# Nanobody mutations at the surface of a PTS EIIA domain

A loop phenylalanine lay amid hydrophobic and polar side chains at the binding site of the target, a PTS EIIA type-1 domain-containing protein from Selenomonadaceae. Nothing was tested at the bench: all structures and effects on binding were computational predictions.

Target sequence: MSKHRYESLPKRQFYIDKTQKVVIINVRFKGVTVRQALPRSLRRAQAYGDVCFLLHRKVVFRMSFLQIFKRGPQAKHPKEVRENVVYAPVEGELIPLGQVDDEAFASGSLGNGCAIRPTDGTVYAPVSGTVKMVFPTGHAVGIVSTAGMELLIHVGLNTVEMNGAGFHALVSAGQTVQVGVPLLTFDRAKIREAGYDSTVIMVVGNDKDFPPFQMRPSRTVAAMAEAFSF

Starting nanobody sequence: QVQLQESGGGLVQPGGSLRLSCAASGSILSIFIMGWYRQTPGNQRELVATITFFDSTYYADSLKGRFTISRENAENTVYLQMNSLKPEDTAIYYCKYLLTTSSGSFKDYWGQGTQVTVSS

Modelled complex:
Amino acid sequence: MSKHRYESLPKRQFYIDKTQKVVIINVRFKGVTVRQALPRSLRRAQAYGDVCFLLHRKVVFRMSFLQIFKRGPQAKHPKEVRENVVYAPVEGELIPLGQVDDEAFASGSLGNGCAIRPTDGTVYAPVSGTVKMVFPTGHAVGIVSTAGMELLIHVGLNTVEMNGAGFHALVSAGQTVQVGVPLLTFDRAKIREAGYDSTVIMVVGNDKDFPPFQMRPSRTVAAMAEAFSF
Amino acid sequence: QVQLQESGGGLVQPGGSLRLSCAASGSILSIFIMGWYRQTPGNQRELVATITFFDSTYYADSLKGRFTISRENAENTVYLQMNSLKPEDTAIYYCKYLLTTSSGSFKDYWGQGTQVTVSS
Repeated sequence: MSKHRYESLPKRQFYIDKTQKVVIINVRFKGVTVRQALPRSLRRAQAYGDVCFLLHRKVVFRMSFLQIFKRGPQAKHPKEVRENVVYAPVEGELIPLGQVDDEAFASGSLGNGCAIRPTDGTVYAPVSGTVKMVFPTGHAVGIVSTAGMELLIHVGLNTVEMNGAGFHALVSAGQTVQVGVPLLTFDRAKIREAGYDSTVIMVVGNDKDFPPFQMRPSRTVAAMAEAFSF
Repeated sequence: QVQLQESGGGLVQPGGSLRLSCAASGSILSIFIMGWYRQTPGNQRELVATITFFDSTYYADSLKGRFTISRENAENTVYLQMNSLKPEDTAIYYCKYLLTTSSGSFKDYWGQGTQVTVSS
């Protein structure tokens, strides 16, 4: 049994101990290469945002290798946060939900919302709230906002079929997030190479509990631009 | 393949209670909505209740207060608690899941139905 690579990087610096208990890697940090032992399951470290080494708790906190390696996107807070506004979770082209090539989303069966054809691979929290669910494959996240709004953010069409390939969740169920905090990353090239659409879909499942939403005009948006309001 | 199996139907006297269950099995990756529908002869299926993965519920107006939908996350199971049953509640009850599998888009899947009969 071997673990030949760590997907993010540095890829070719992974080595598998014959006992399969840890992965030994070389990490370059500030011009210094250090040798690190990592737990076999790197997926758990992704879920918490902190590195957790099975062997040494102190080493996990001090090493911060996965934290440096997982020093993903920085938060993008809107200049003025309004409770009745849902912000664009990703950079791209904001489009009406009806333009999504999936009947369940386009019909409004999952709630009203919008979609974005992404130009970047980082998804940010469109509202402040609590993460209700992170789908096991990392392609979708459910959030209950501080106002009680139930949002589903779904990356791509049929991307569940990728079994998490190219997706990296940065949050866990039960976690409190502020608007603009990174939720997940996805590899647009890998999604396209697999033959799938990378459109990011955002729907409010309990939209009828709120005033009628008003989507902003279709346009190119930066992440955290205003997408719609209630 | 996804299969839904209802259970808990049967004969009950007016004023009685029944608890329907629907378990989903197969290659299921994500379940978004679970629901119950019912059908009487000569009529289309009508919505009874739905529950989302956020645990938000919706009930048909005529059934408000007598029926309760709930779910068991770990077992892909939805329940319908039916109290104060009336003869007009006699119907075949179907569960429906809106879900995704490894092979496709979001689709509706239906159970086989379970008969509920309310008579003295």

Residues were numbered sequentially along each chain, without an antibody numbering scheme. Every mutation was made in the binder, and each mutant was built on and compared with the baseline, the best design at that point.

## The target loop at Ser109 and Leu110

With the mutation of leucine 98 to arginine in CDR3, predicted affinity stayed about level. Arginine kept the leucine's packing against target Leu110 and added a hydrogen bond to the backbone of target Ser109. Elsewhere, binder Phe106 gained contact with target Phe135, while binder Phe53 lost target Phe135 and Leu152. These changes may have offset one another, and leucine was retained.

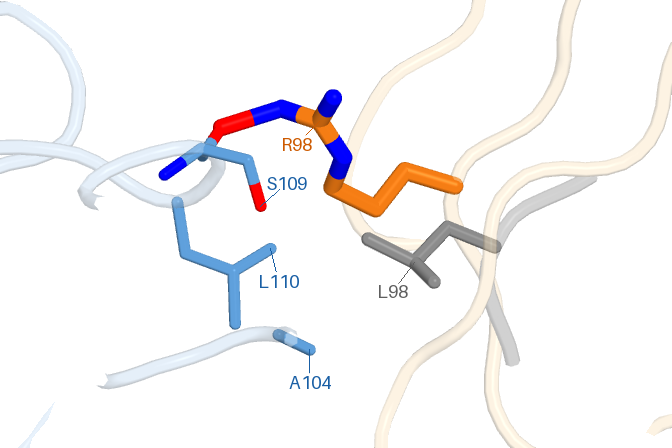
Leucine 98 to arginine beside target Ala104, Ser109 and Leu110, with the old side chain gray, the new one orange and target residues blue. Only one of the repeated predictions is pictured each time, with dashes for its possible hydrogen bonds; the description keeps to bonds found in a majority of the models.

The sequence containing isoleucine 33 to arginine, in CDR1, was predicted to bind far more tightly. Isoleucine had only grazed target Ser109, whereas arginine hydrogen-bonded to its backbone, and binder Phe106 again reached target Phe135. A long hydrogen-bond donor plausibly suited the backbone carbonyl there, although similar contacts had not helped the previous mutant. This mutant became the baseline.

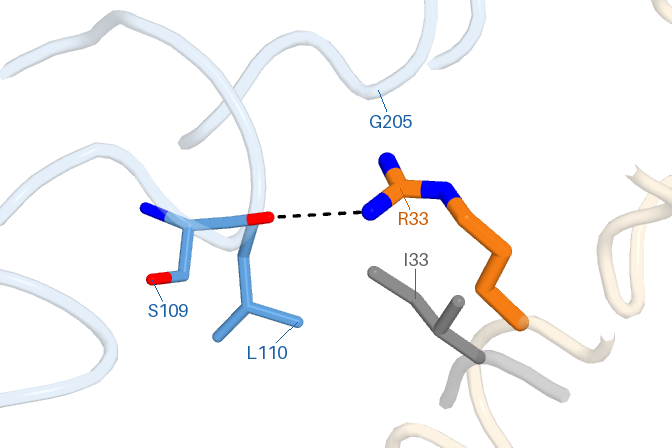
Isoleucine 33 to arginine near target Ser109, Leu110 and Gly205.

## The target surface from Lys132 to Phe135

The predicted effect of serine 30 to arginine in CDR1 was, in a word, neutral. Serine had rested against target Phe135, and arginine extended that contact to target Met133. The extra reach brought no evident benefit, and the mutation was not kept.

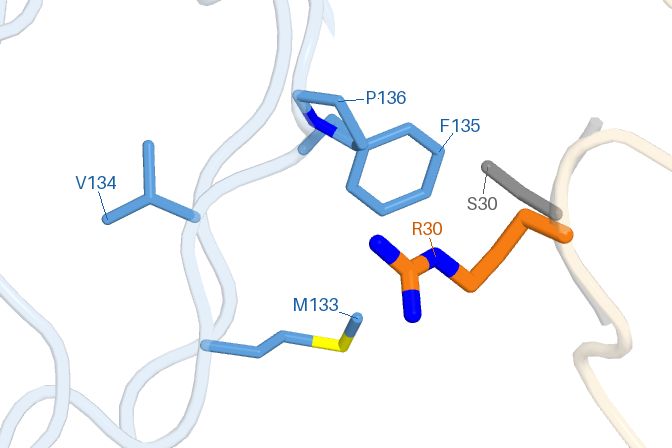
Serine 30 to arginine near target Met133, Val134, Phe135 and Pro136.

Against the baseline, aspartate 55 to histidine in CDR2 roughly tied on predicted binding. Aspartate had formed a salt bridge with target Lys132, while histidine found no stable partner. The ion pair therefore seemed to contribute little, as is common when water competes for the charges. Aspartate stayed in place.

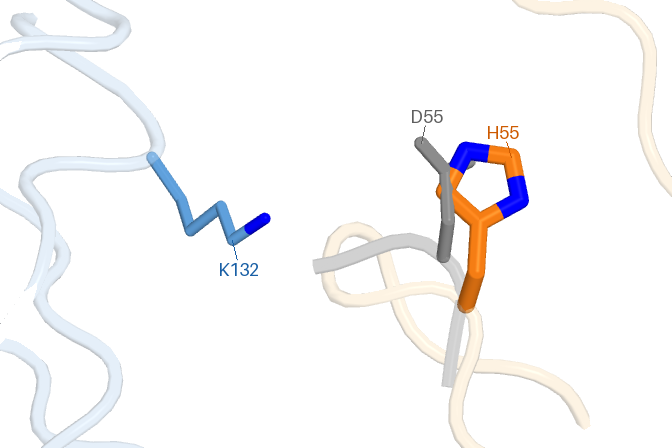
Aspartate 55 to histidine near target Lys132.

Modelling phenylalanine 53 to methionine together with phenylalanine 54 to methionine, both in CDR2, suggested better binding. Binder Met53 kept target Met133 and added Leu152. Binder Met54 held target Lys132, Gly142, Val144 and Glu150 but gave up Ile143 and Leu151. Nearby, binder Phe32 packed against target Gly205, binder Arg33 hydrogen-bonded to the Gly205 backbone, and binder Thr52 hydrogen-bonded to target Glu150.

Flexible hydrophobic side chains may have let the loop settle against the target's strands better than rigid rings did. Neither mutation was tested alone, and both entered the baseline.

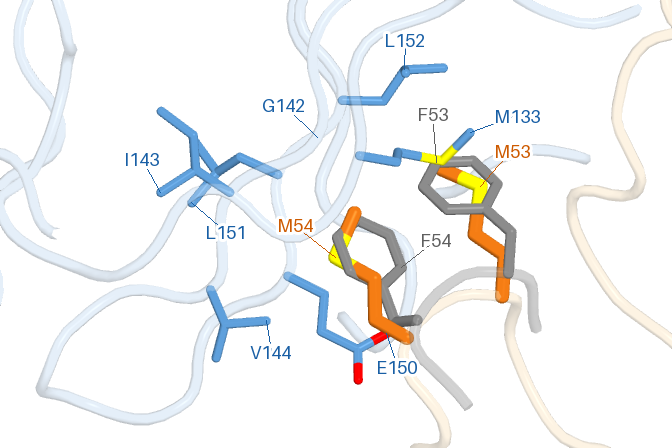
Phenylalanines 53 and 54 to methionine near target Met133, Gly142, Val144, Glu150 and Leu152.

## The CDR3 loop

According to the prediction, the serine 103 to phenylalanine mutant bound much as the baseline did. Serine had brushed target Asn158, Val160 and Glu161, and the ring merely skimmed Glu161. Binder Ser105 also lost a hydrogen bond to target Asn158. The added bulk apparently found nothing to fill, and the baseline was unchanged.

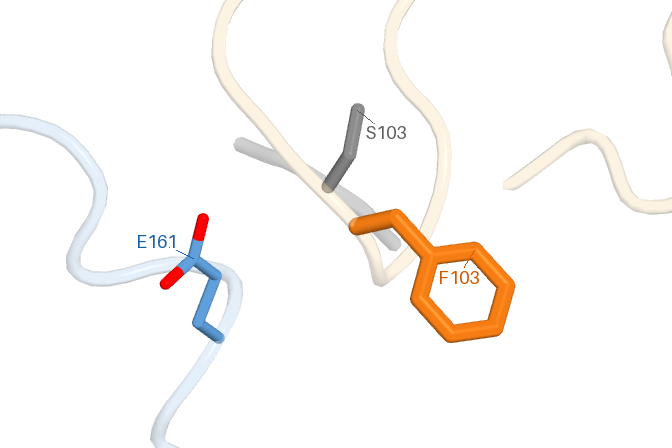
Serine 103 to phenylalanine near target Glu161.

With phenylalanine 106 changed to arginine, predicted affinity fell sharply. The ring had nestled among target Phe105, Leu110 and Phe135, but the arginine could not be placed reliably, so its contacts were unknown. Exchanging an aromatic ring for a charge in this hydrophobic patch was probably costly. The mutant was discarded.

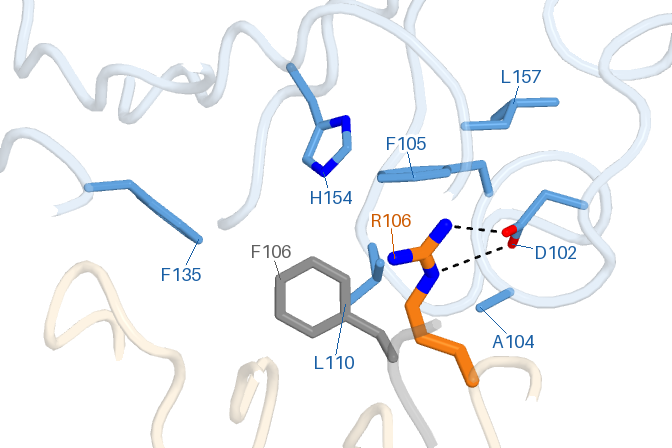
Phenylalanine 106 to arginine near target Asp102, Phe105, Leu110, Phe135 and His154.

## The patch around target Leu110 and Leu152

The sequence containing phenylalanine 32 to valine in CDR1 and tyrosine 58 to methionine in CDR2 was predicted to bind more loosely. Binder Phe32 had spanned target Leu110, Leu152 and Gly205, whereas valine reached only Leu110. Binder Tyr58 had lain against target Lys208, and methionine made no lasting contact. Binder Met54 gained target Ile143, and binder Ser105 lost a hydrogen bond to target Asn158. Reduced packing was a likely cause, but the mutations could not be separated, and neither was kept.

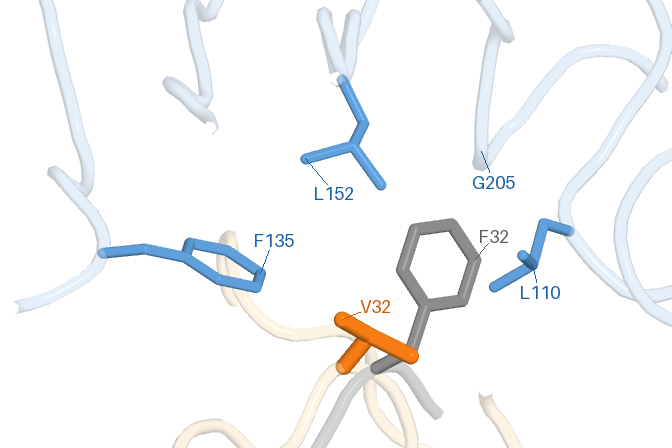
Phenylalanine 32 to valine near target Leu110, Phe135, Leu152 and Gly205.

For serine 30 to alanine combined with phenylalanine 32 to tyrosine, the predicted verdict was better binding. Alanine touched target Phe135 as serine had. Tyrosine preserved the ring's packing and added a hydrogen bond to the backbone of target Leu110. Binder Met54 gained target Ile143, while binder Ser56 and Tyr58 lost their packing against target Asn206 and Lys208, respectively. The new hydroxyl offered a plausible explanation, though alanine may also have contributed. Both mutations were carried forward.

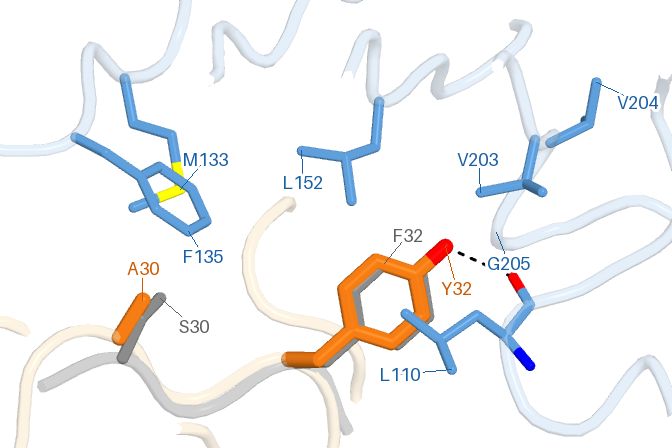
Serine 30 to alanine and phenylalanine 32 to tyrosine near target Leu110, Phe135, Leu152 and Gly205.

Against this baseline, methionine 53 to proline with phenylalanine 106 to valine lost heavily on predicted binding. Proline kept target Met133 but not Leu152. Valine touched only target Ala104, abandoning Phe105, Leu110, Phe135 and Leu152. Binder Tyr32 traded its hydrogen bond to target Leu110 for bonds to target His139 and His154, and packed against Phe135. Binder Leu29 lost target Pro136, and binder Arg33 lost its bond to target Gly205.

An underfilled hydrophobic patch would fit this rearrangement, but proline could also have distorted CDR2. The pair was dropped.

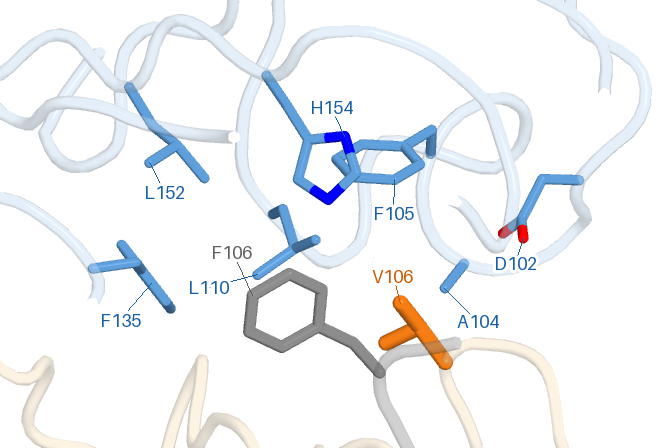
Phenylalanine 106 to valine near target Ala104, Phe105, Leu110, Phe135 and Leu152.

Modelling tyrosine 32 to phenylalanine together with arginine 33 to histidine suggested poorer binding. Phenylalanine kept the packing but could not hydrogen-bond to the backbone of target Leu110. The shorter histidine only grazed target Ser109 and Gly205, whose backbones arginine had engaged. The lost backbone bonds probably mattered, although the share of each mutation was unresolved. Tyrosine and arginine were retained.

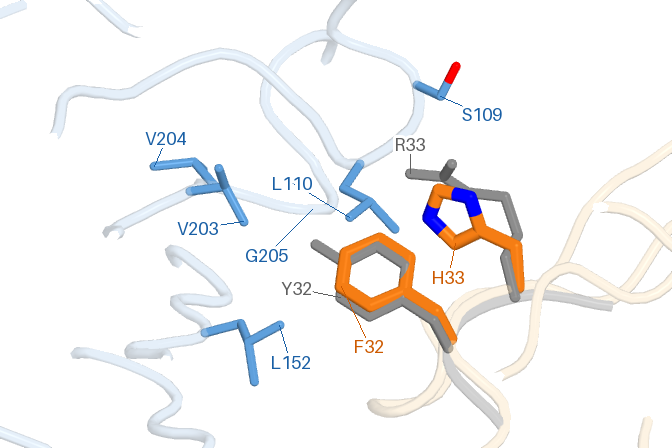
Tyrosine 32 to phenylalanine and arginine 33 to histidine near target Ser109, Leu110, Leu152 and Gly205.

## The CDR2 and CDR1 flanks

According to the prediction, the tyrosine 58 to glutamate mutant bound about as well as the baseline. Tyrosine had no consistent contact in that design, and glutamate formed a salt bridge with target Lys208. As at binder position 55, pairing with a target lysine seemed to be worth little. The mutation was not adopted.

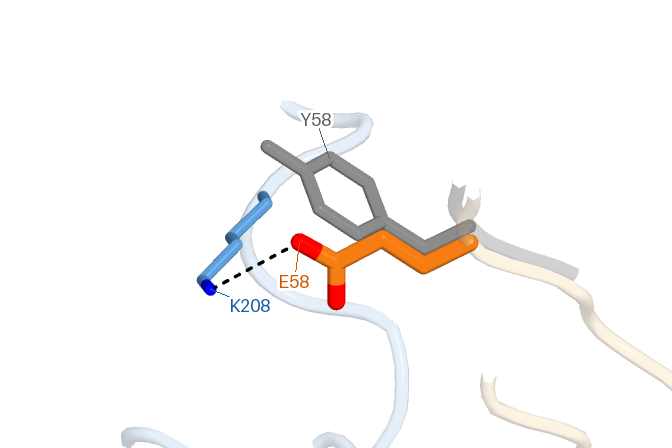
Tyrosine 58 to glutamate near target Lys208.

When serine 56 was changed to lysine in CDR2, predicted affinity decreased. Serine had hydrogen-bonded to target Glu150 through both backbone and side chain, whereas lysine only leaned against it and formed no salt bridge. Binder Tyr58 gained packing and a hydrogen bond with target Asp209, and binder Phe106 lost target Leu152. Short-range hydrogen-bond geometry appeared to matter more than opposite charge, and serine stayed.

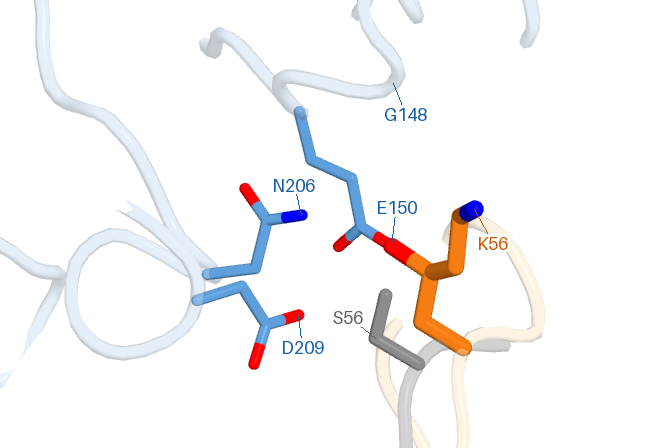
Serine 56 to lysine near target Glu150, Asn206 and Asp209.

The sequence containing leucine 29 to phenylalanine, in CDR1, was predicted to bind more tightly. Leucine had touched target Pro136 and Val160, and the ring extended this to Phe135, Thr137 and His139. Binder Met53 gained target Phe135, binder Met54 exchanged target Ile143 for Met133, and binder Tyr58 regained target Lys208, while binder Phe106 lost target Leu152. The broad aromatic face probably covered this target loop more fully. This mutant became the baseline.

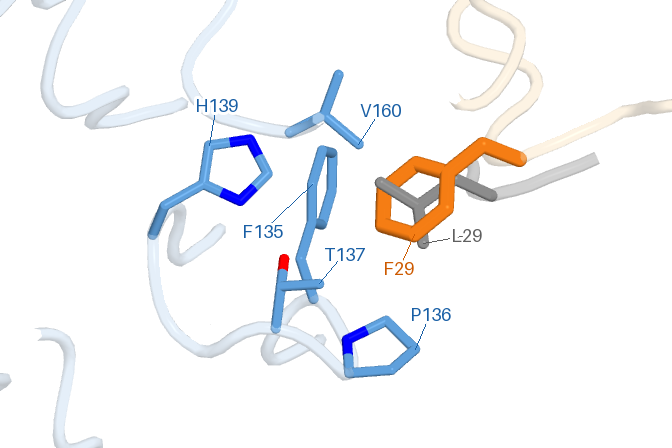
Leucine 29 to phenylalanine near target Phe135, Pro136, Thr137, His139 and Val160.

For threonine 52 to arginine in CDR2, the predicted verdict was much worse binding. Threonine had hydrogen-bonded to target Glu150. Arginine instead bonded to the backbone of target Gly205, which binder Arg33 then lost. Binder Ser56 also lost a hydrogen bond to target Asn206, and binder Met54 shifted from target Met133 to Ile143. The long side chain seemed to compete with Arg33 and disrupt the polar network, so threonine was kept.

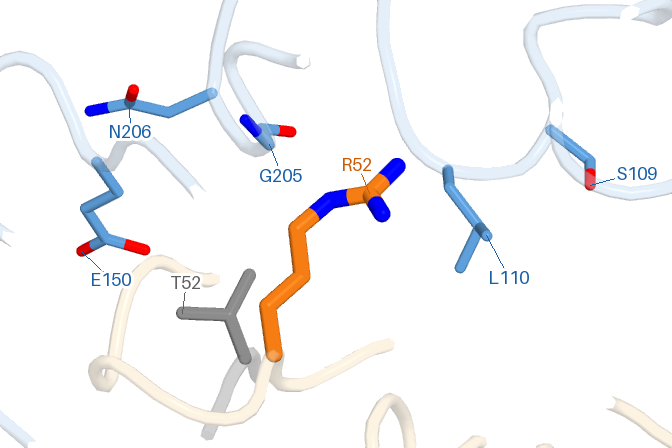
Threonine 52 to arginine near target Ser109, Glu150, Gly205 and Asn206.

## The assembled interface

The best design overall was the baseline established by leucine 29 to phenylalanine, which also carried Ala30, Tyr32, Arg33, Met53 and Met54. It was predicted to bind far better than the starting nanobody, with a confidently modelled interface.

Final nanobody sequence: QVQLQESGGGLVQPGGSLRLSCAASGSIFAIYRMGWYRQTPGNQRELVATITMMDSTYYADSLKGRFTISRENAENTVYLQMNSLKPEDTAIYYCKYLLTTSSGSFKDYWGQGTQVTVSS

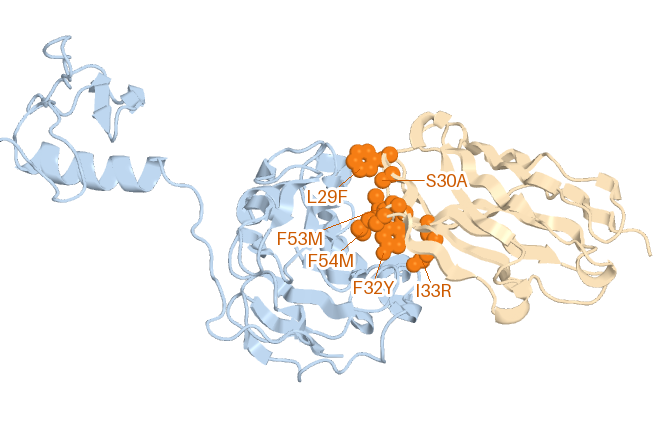
The final complex, with the target pale blue, the binder pale orange and side chains differing from the start shown as orange spheres.

The predictions favored aromatic rings over the target's hydrophobic surface: binder Phe29 on the loop from target Phe135 to His139, and binder Phe106 among target Phe105, Leu110 and Phe135. They also favored donors that reached the target backbone, notably binder Arg33 at Ser109 and Gly205 and, with less direct evidence, binder Tyr32 at Leu110. In CDR2, the preferred arrangement was a pair of flexible methionines at 53 and 54 against the target's strands, with small hydroxyl side chains at 52 and 56 bonding to target Glu150.

The predictions argued against long basic residues at binder positions 52 and 56 and against arginine at 106. Smaller side chains at 32, 33 and 106 were also disfavored, though each was tried only alongside another mutation. Salt bridges to target Lys132 and Lys208, arginine at binder position 30 or 98, and a ring at 103 made little predicted difference.